The target is an unannotated protein from Actinomycetota, or possibly one domain of it: MLPNPLRDRFGYTANLEFYGHEDLATVLVRAAKQLALAAETQAIELIASRSRGTPRVANRLLRRVRDFALVDGAGVITAEVAKKALELYEVDSLGLDRLDKQILEALIVKFQGKPVGLSTLAVAIGEEPDTIESVVEPYLLREGLIQRTSKGRQATSLAYRHLGASESS

The starting binder is a nanobody (VHH) of 116 residues: QLQLVESGGGLVQAGGSMRLSCAASGSIIDALFGWHRQAPGKQRELVAAIIGDKTNYDDSVKGRFTISRDNTKNTVYLQMNSLKVEDTAVYYCARANREPGPQVYWGQGTQVTVSS

In silico complex, binder last:
């Protein structure tokens, strides 16, 4: 296996590149205009904060908030409407969804905080390893909710606190 | 065209229970539904919403109202327990559709009156 100095920093940077909050809010404002939605600035900010720094996630959340706003009967997507919608879809304060939480719960509960290899984790949660490694893991790593060790992935103290779990001794 | 028909409203004494039904003319799988109420002189407010097995509730009804669905009957329910006089309102079922474009469909409403 040849060393690849070009991949050390630039490869990791490209793989972990996320939109800043302001850029993501700009994406959401444009998307809302394209969908002919009236949304308050505070609602856009809330959606951005739950979007994991990812335009694709942001756009998906906006459409879910739109659907909720239709049922709610609101002509304008307010911060309150967006909050209720995000709660219904189980998107928490860090933007974690069900798959993110399944991974954290497996690491914390099923494997008792021990480091876990990718293939073992994938089998444990019933998911493709590529989905975990390319979709979920980069965000969890960036937010400091998991860490990679020589023996695999391991939840951090931050992850335990976020899920309200006790660290085992 | 999609139609929503509410039923189950009426007069009930405070502390009592009542179940509202919202029958849809088509499949409710993957559809987002809400129950609203509008008391005289007040704005319409969402009290409960459901999509799949996920629900949420307005704080004023949490623990007393339960929204549920039966996909085989294409019906969404609102079970209302421990009713209070302030729950008196016309109750509406609403559904979000995405086709032919994003829009909401409303039922005709059913009156719920809670007497002291």
């Amino acid at each position: 296996m040849l060393p690849n100095p070009l991949r050390d920093r630039f490869g990791y940077t490209a793989n972990l590149e996320f939109y800043g909050h302001e850029d993501l809010a700009t994406v959401l404002v444009r998307a809302a205009k394209q969908l002919a939605l009236a949304a308050e600035t505070q609602a856009i900010e809330l959606i951005a904060s739950r979007s994991r720094g990812t335009p694709r996630v942001a756009n998906r959340l906006l459409r879910r908030v739109r659907d909720f706003a239709l049922v709610d009967g609101a002509g304008v997507i307010t911060a309150e409407v967006a909050k209720k919608a995000l709660e219904l879809y189980e998107v928490d304060s860090l933007g974690l969804d069900r798959l993110d939480k399944q991974i954290l719960e497996a690491l914390i509960v099923k494997f008792q905080g021990k480091p876990v290899g990718l293939s073992t984790l994938a089998v444990a949660i019933g998911e493709e390893p590529d989905t975990i490694e390319s979709v979920v893991e980069p965000y969890l790593l960036r937010e400091g909710l998991i860490q990679r060790t020589s023996k695999g992935r391991q939840a951090t103290s931050l992850a335990y606190r976020h899920l309200g779990a006790s660290e085992s001794s | 065209q999609l139609q929503l028909v509410e039923s189950g409203g009426g007069l009930v004494q405070a502390g009592g229970s009542m179940r509202l039904s919202c029958a849809a003319s088509g499949s409710i799988i993957d559809a987002l539904f809400g129950w609203h109420r509008q008391a005289p002189g007040k704005q319409r407010e969402l009290v409960a919403a459901i999509i799949g097995d996920k629900t949420n509730y307005d704080d004023s009804v949490k623990g007393r109202f339960t929204i549920s669905r039966d996909n085989t009957k294409n019906t969404v329910y609102l079970q209302m327990n421990s009713l209070k006089v302030e729950d008196t309102a016309v109750y509406y079922c609403a559904r979000a559709n995405r086709e032919p474009g994003p829009q909401v469909y409303w039922g005709q409403g059913t009156q719920v009156t809670v007497s002291s």

The site is mostly helical. One stretch of the target presents the nonpolar F68, L70 and V71 among the charged R66, D67 and D72. Another presents L88 and Y89 alongside K84, E87 and the loop residue E90, and target R98 completes the site. Numbering runs sequentially along each chain and follows no antibody scheme. All structures and binding effects described here come from computation, with none measured in an experiment. Each candidate is compared with the parent sequence, meaning the best design up to that point.

Q: What happens with L32R, in the binder's CDR1?

A: The change is computed to be unfavorable. Binder L32 rests against target D67, F68 and V71, and with arginine there the model finds no reliable binding arrangement. Arginine could in principle pair with D67, but burying a charge beside F68 and V71 probably costs more than that would return. L32 stays.

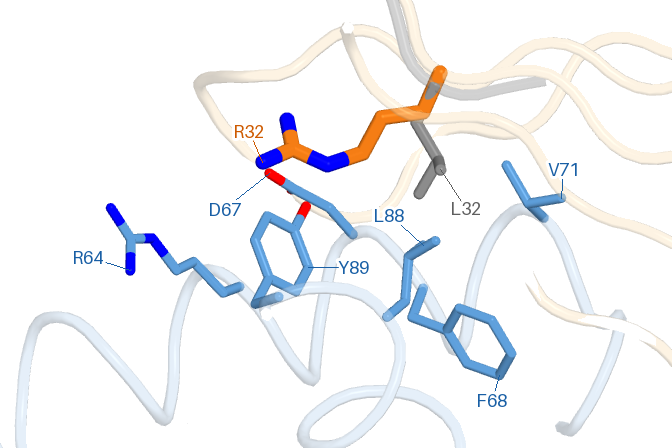
L32R is overlaid on the parent's pose, with the old side chain in gray, the new one in orange and target residues, including D67, F68 and V71, in blue. In every panel, a dashed line is a polar contact in that particular model; the discussion ignores those that don't recur across predictions.

Q: How does R98Y, in the binder's CDR3, fare?

A: It is computed to be unfavorable and is dropped. Binder R98 forms a salt bridge with target D67, which an uncharged tyrosine cannot reproduce. That loss is a plausible cause, though the candidate's placement is too uncertain to show where the ring goes.

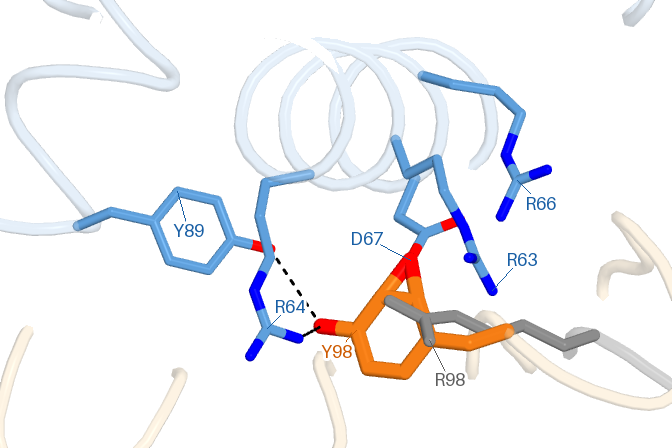
Binder R98Y is shown with target R63, R64, R66, D67 and Y89.

Q: What does V104I do in CDR3?

A: This small change is computed to be unfavorable, so valine remains. Binder V104 lies against target L70. Isoleucine keeps the nonpolar character and adds only one carbon, yet the complex is no longer modelled with confidence. Space may be tight, but the contacts do not establish this.

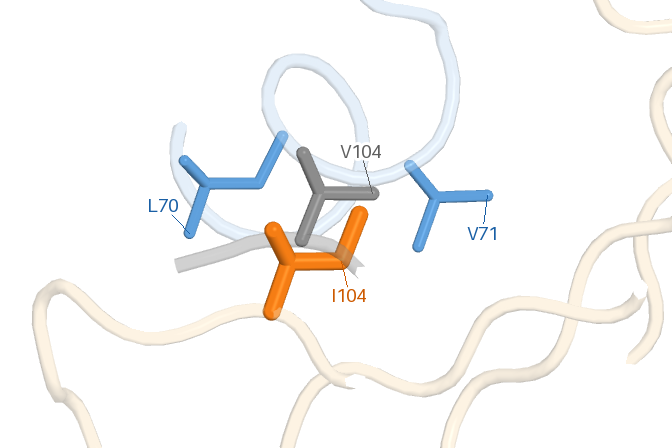
V104I appears beside target L70 and V71.

Q: What about Q103I, one residue earlier?

A: The candidate is computed to be unfavorable and is set aside. Binder Q103 only grazes target L70, and the isoleucine version has no dependable placement. So faint a contact does little to explain the result; a side chain branched next to the backbone may alter the loop's shape.

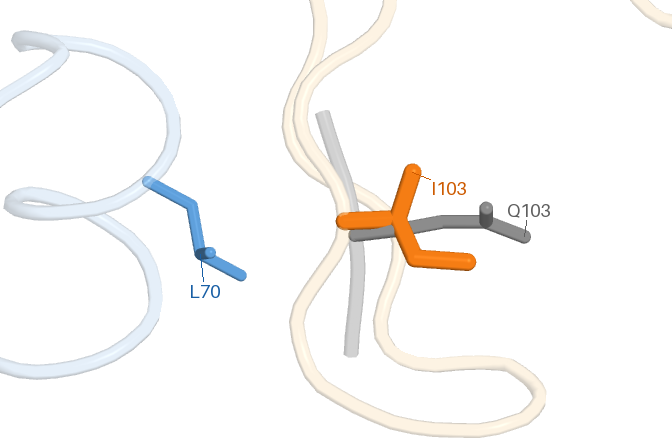
Q103I is overlaid on the parent's pose near target L70.

Q: How does the binder respond to R98I in CDR3?

A: The effect is computed to be unfavorable, and arginine is kept. Isoleucine has no charge to offer target D67, and no convincing complex emerges. With both an aromatic and an aliphatic replacement faring worse, the salt bridge is the likeliest reason this position prefers arginine.

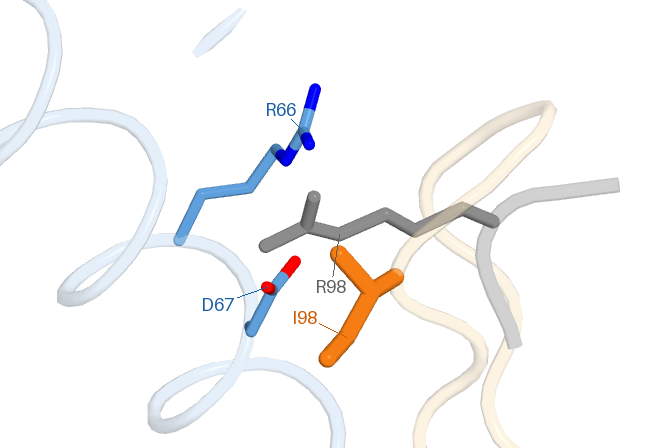
Binder R98I is overlaid on the parent's pose with target R66 and D67.

Q: What is the effect of Q103L in CDR3?

A: It is computed to be neutral, leaving the parent sequence in place. Leucine turns a glancing contact with target L70 into real packing, while binder P102 loses its contact with target R66. The two may cancel. Since leucine is tolerated where isoleucine is not, shape seems to matter more here than polarity.

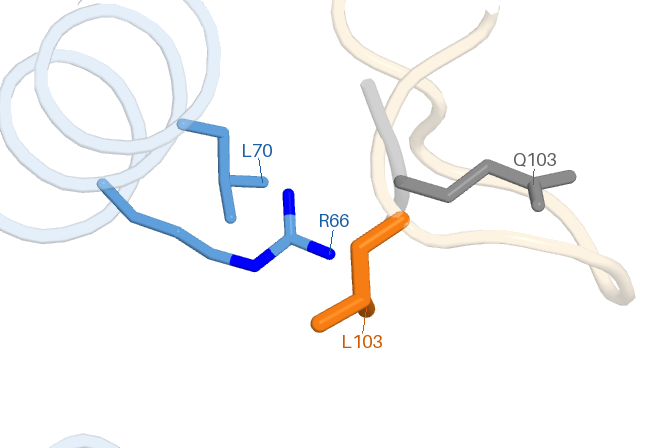
Q103L is shown with target R66 and L70.

Q: What follows from P102H, in the same loop?

A: Histidine here is computed to be unfavorable, so proline stays. Binder P102 sits against target R66, whereas the candidate cannot be placed with any certainty. Proline restricts the backbone, so replacing it may loosen CDR3, and the larger histidine may also fit poorly beside R66.

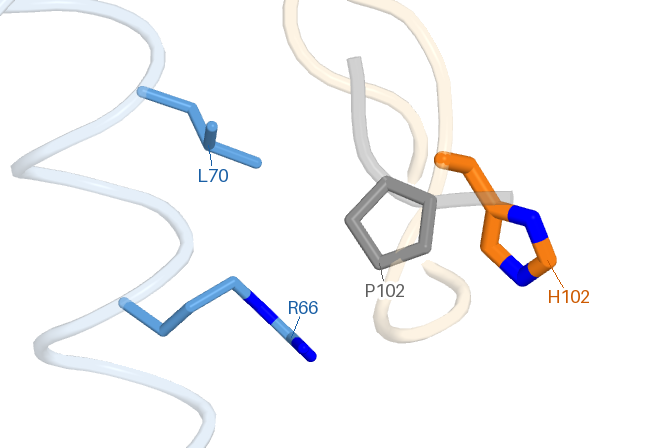
P102H appears with target R66 and L70.

Q: How does T55V, in CDR2, compare?

A: This change is computed to be neutral and is not carried forward. Valine replaces threonine's hydroxyl with a methyl group while keeping nearly the same shape. Both merely brush target L88, which suggests that the position contributes little to the interface.

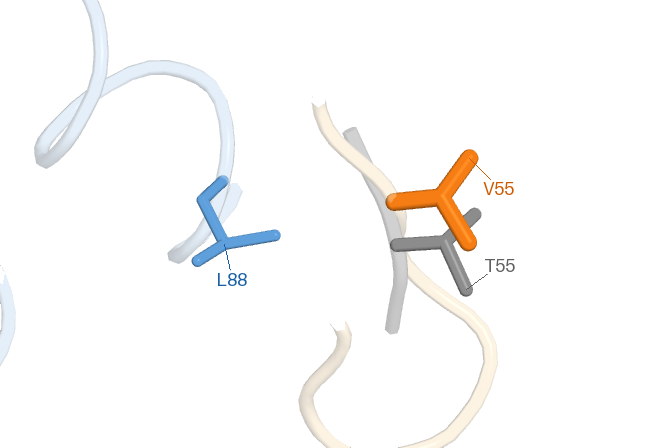
T55V is shown near target L88.

Q: What happens with A96L, near the start of CDR3?

A: It is computed to be strongly favorable, and the candidate becomes the parent sequence. Binder A96 contacts target D67; leucine keeps that contact and extends to target L70. Binder P102 now meets L70 as well. The larger side chain probably fills space that alanine leaves empty, shielding nonpolar surface from water.

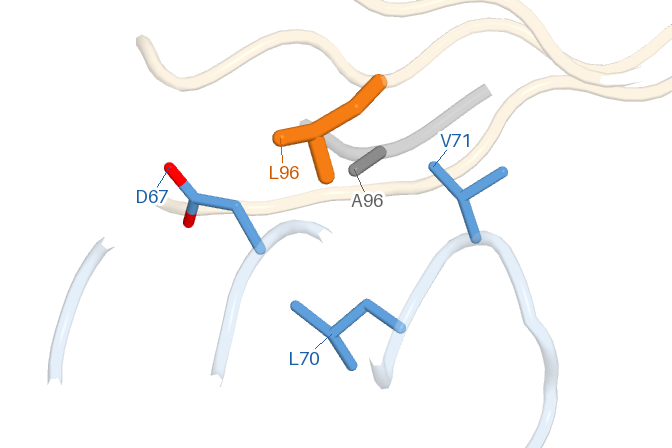
A96L is shown with target D67, L70 and V71.

Q: With L96 in place, what does N56S do in CDR2?

A: The result is computed to be neutral, and N56 is retained. Asparagine hydrogen-bonds to the backbone of target K84 and leans on target L88. The shorter serine loses the bond and hardly reaches L88. That hydrogen bond therefore seems worth little, perhaps because water can replace it.

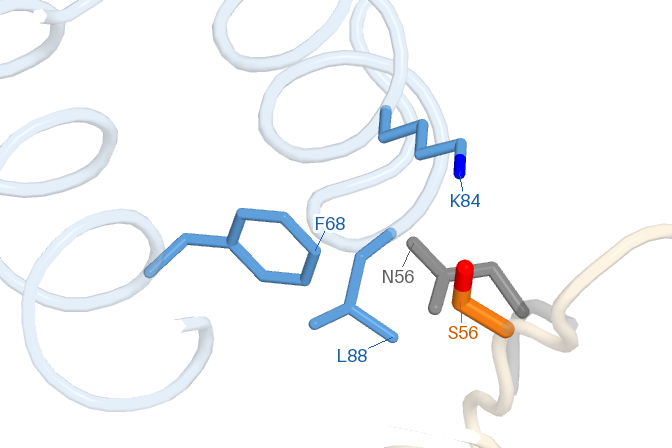
N56S appears with target F68, K84 and L88.

Q: How does L96I, in CDR3, fare?

A: The swap is computed to be strongly unfavorable, so leucine stays. Isoleucine still touches target D67 and L70 and even adds V71, so the contacts alone do not explain the drop. The two residues are isomers, but isoleucine branches at the beta carbon, next to the backbone, where it may crowd its neighbors or strain the loop.

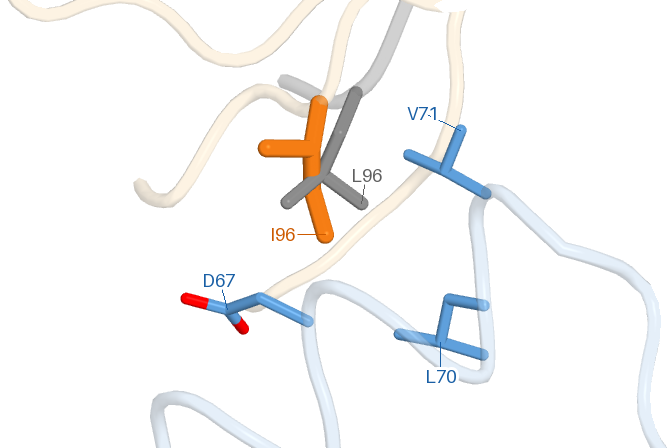
L96I is shown with target D67, L70 and V71.

Q: What comes of making L32I and G34L together in CDR1?

A: The pair is computed to be strongly unfavorable, and neither is kept. In the parent sequence, binder L32 lies against target D67 and V71, and binder G34 just skims V71. The candidate has no trustworthy bound arrangement. Leucine may not fit where glycine sits, or isoleucine may spoil the packing at position 32; the effects cannot be separated.

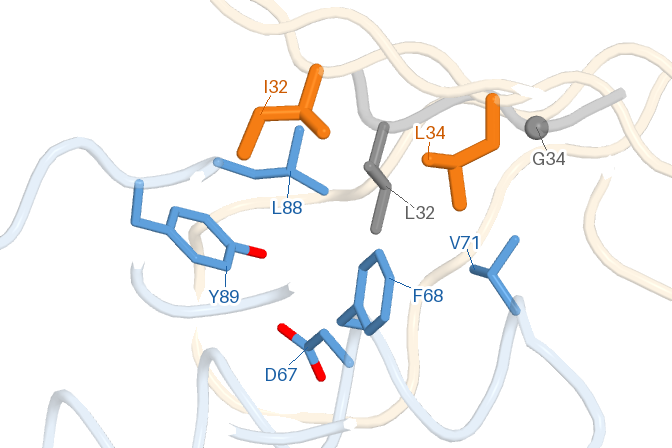
L32I and G34L appear with target D67, F68, V71, L88 and Y89.

Q: What about L96M in CDR3?

A: Methionine is computed to be neutral, and the parent sequence keeps leucine. It holds the contacts with target D67 and L70 and adds V71. Meanwhile binder P102 loses L70, and binder R98 comes close to the similarly charged target R66. Like leucine, methionine is nonpolar and unbranched at the beta carbon, which may be why it succeeds in the place where isoleucine struggles.

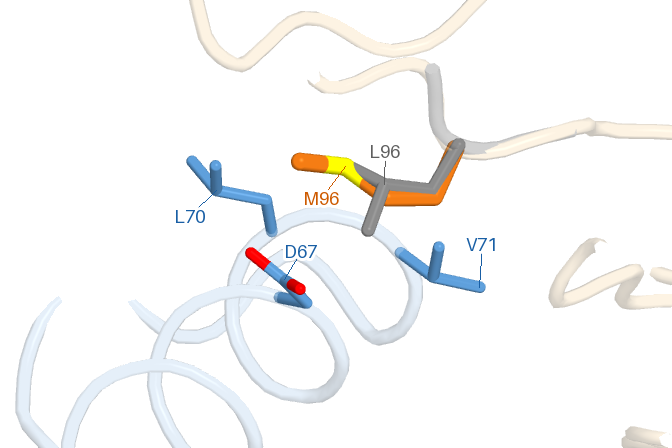
L96M is shown with target D67, L70 and V71, with the parent binder overlaid on the new pose.

Q: What happens when K54H in CDR2 is combined with L96Y in CDR3?

A: Together they are computed to be strongly unfavorable, and both are dropped. In the parent sequence, binder K54 contacts target L88 and binder L96 contacts target D67 and L70. The candidate's position on the target is left unresolved. A rigid tyrosine ring may be too bulky at 96, but histidine could also be responsible.

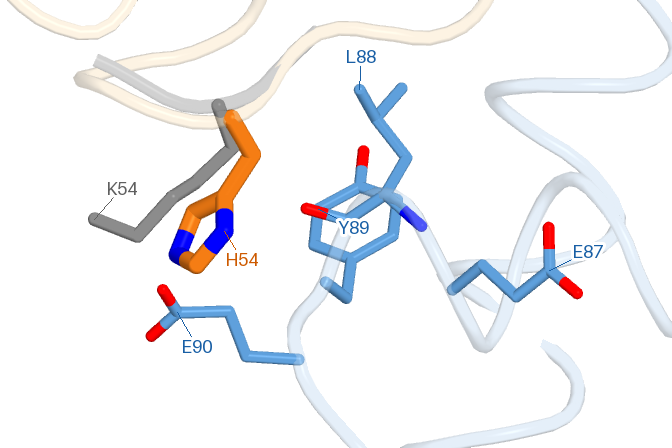
K54H is overlaid on the parent's pose with target E87, L88, Y89 and E90.

Q: What is the effect of N56L in CDR2?

A: This change is computed to be favorable and joins L96 in the parent sequence. Leucine gives up the hydrogen bond to the target K84 backbone and nestles against target F68, K84, E87 and L88. Binder R98 also moves near the positive target R66. Broader packing probably accounts for the gain, since even lysine and glutamate have carbon stems that a nonpolar side chain can cover.

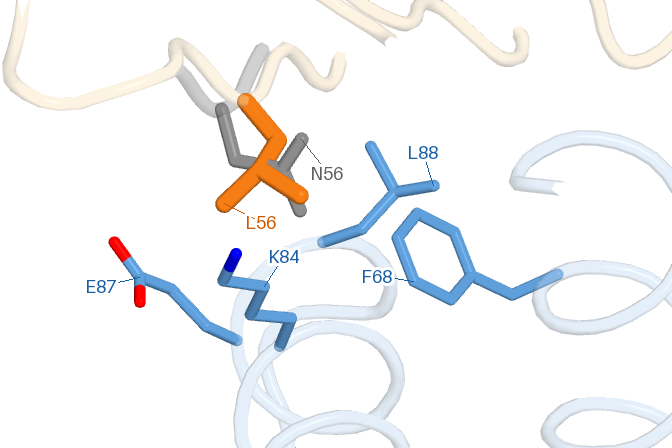
N56L is shown with target F68, K84, E87 and L88.

Q: How do G52D and K54R, both in CDR2, fare together?

A: The combination is computed to be favorable, and both enter the parent sequence. Binder position 52 makes no persistent target contact as either glycine or aspartate. Binder R54 lies against target L88, Y89 and E90, as lysine does in the preceding parent, and approaches the like charge of target R98. These contacts offer no clear explanation, and neither change can be credited alone.

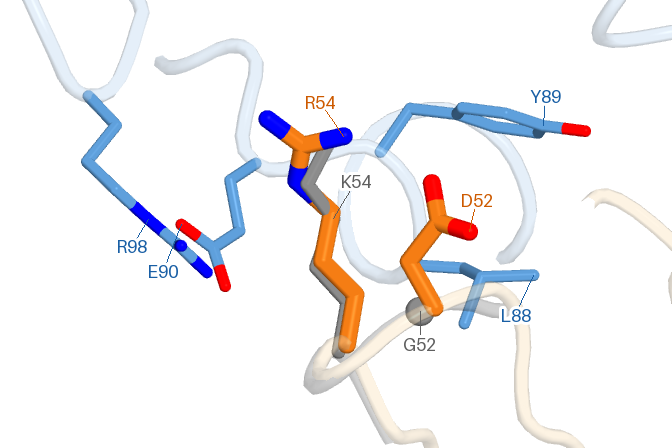
K54R and G52D appear with target L88, Y89, E90 and R98.

Q: What does L56R do in CDR2?

A: It is computed to be neutral, so L56 remains. Arginine keeps the packing against target K84 and L88, loses F68 and forms a salt bridge with E87, while binder A49 gains a contact with L88. Its long carbon stem probably does part of leucine's job, and the new interactions may make up the rest.

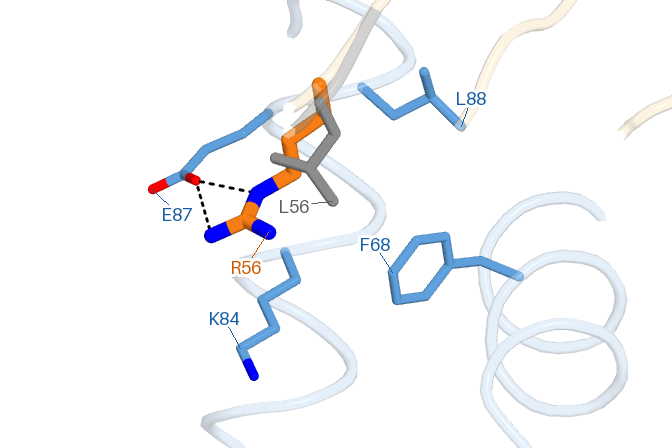
L56R is shown with target F68, K84, E87 and L88.

Q: What results from R54N in CDR2 together with L96I in CDR3?

A: This candidate is computed to be strongly unfavorable and is discarded. Binder N54 touches target L88 and hydrogen-bonds to its backbone, but no longer reaches Y89 or E90. Binder I96 again adds target V71. Elsewhere, binder H36 stops packing against target D72, and binder D53 loses a salt bridge with target R98. L96I alone is strongly unfavorable in an earlier parent, so it could account for the drop, leaving the effect of R54N unknown.

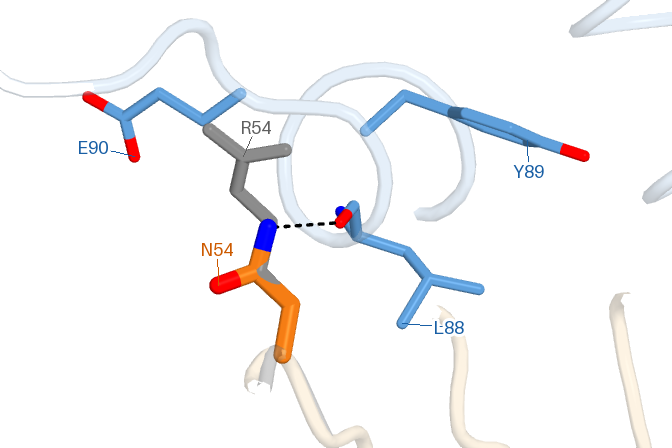
R54N is shown with target L88, Y89 and E90, with the parent binder overlaid on the new pose.

The best design overall carries G52D, K54R, N56L and A96L: QLQLVESGGGLVQAGGSMRLSCAASGSIIDALFGWHRQAPGKQRELVAAIIDDRTLYDDSVKGRFTISRDNTKNTVYLQMNSLKVEDTAVYYCARLNREPGPQVYWGQGTQVTVSS

Relative to the start, this set of changes is computed to be strongly favorable, and the interface is modelled with confidence.

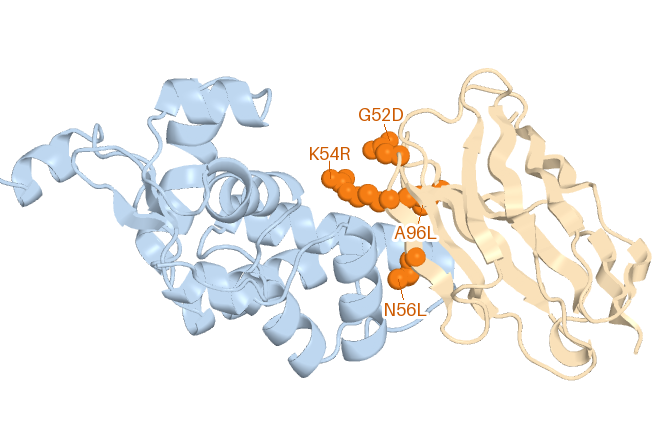
The whole final complex shows the target in pale blue and the binder in pale orange, with side chains that differ from the start as orange spheres.

The predictions favor a binder that covers two nonpolar areas of the target, one around L70 and V71 and the other around L88 and Y89. At the first, binder position 96 shows the clearest preference: leucine, or about equally methionine, reaching L70 without a beta branch. Around it, the predictions favor keeping binder L32, P102 and V104, along with R98, although its starting salt bridge to target D67 is not among the final contacts. Binder framework residues H36 and L46 add contacts in the target's F68 to D72 stretch, but their alternatives are untested.

At the second area, binder position 56 does best with a side chain that can pack along target K84 and L88, either leucine or arginine. Binder R54 is favored in combination with D52, beside the unchanged I51, which covers target L88 and Y89, and D53, which pairs with target R98. The predictions argue against isoleucine at binder positions 96, 103 and 104, arginine at 32, histidine at 102, and tyrosine or isoleucine at 98, as well as the pairs L32I with G34L and K54H with L96Y. Across these candidates, a side chain's shape appears to matter more than how many target residues it touches.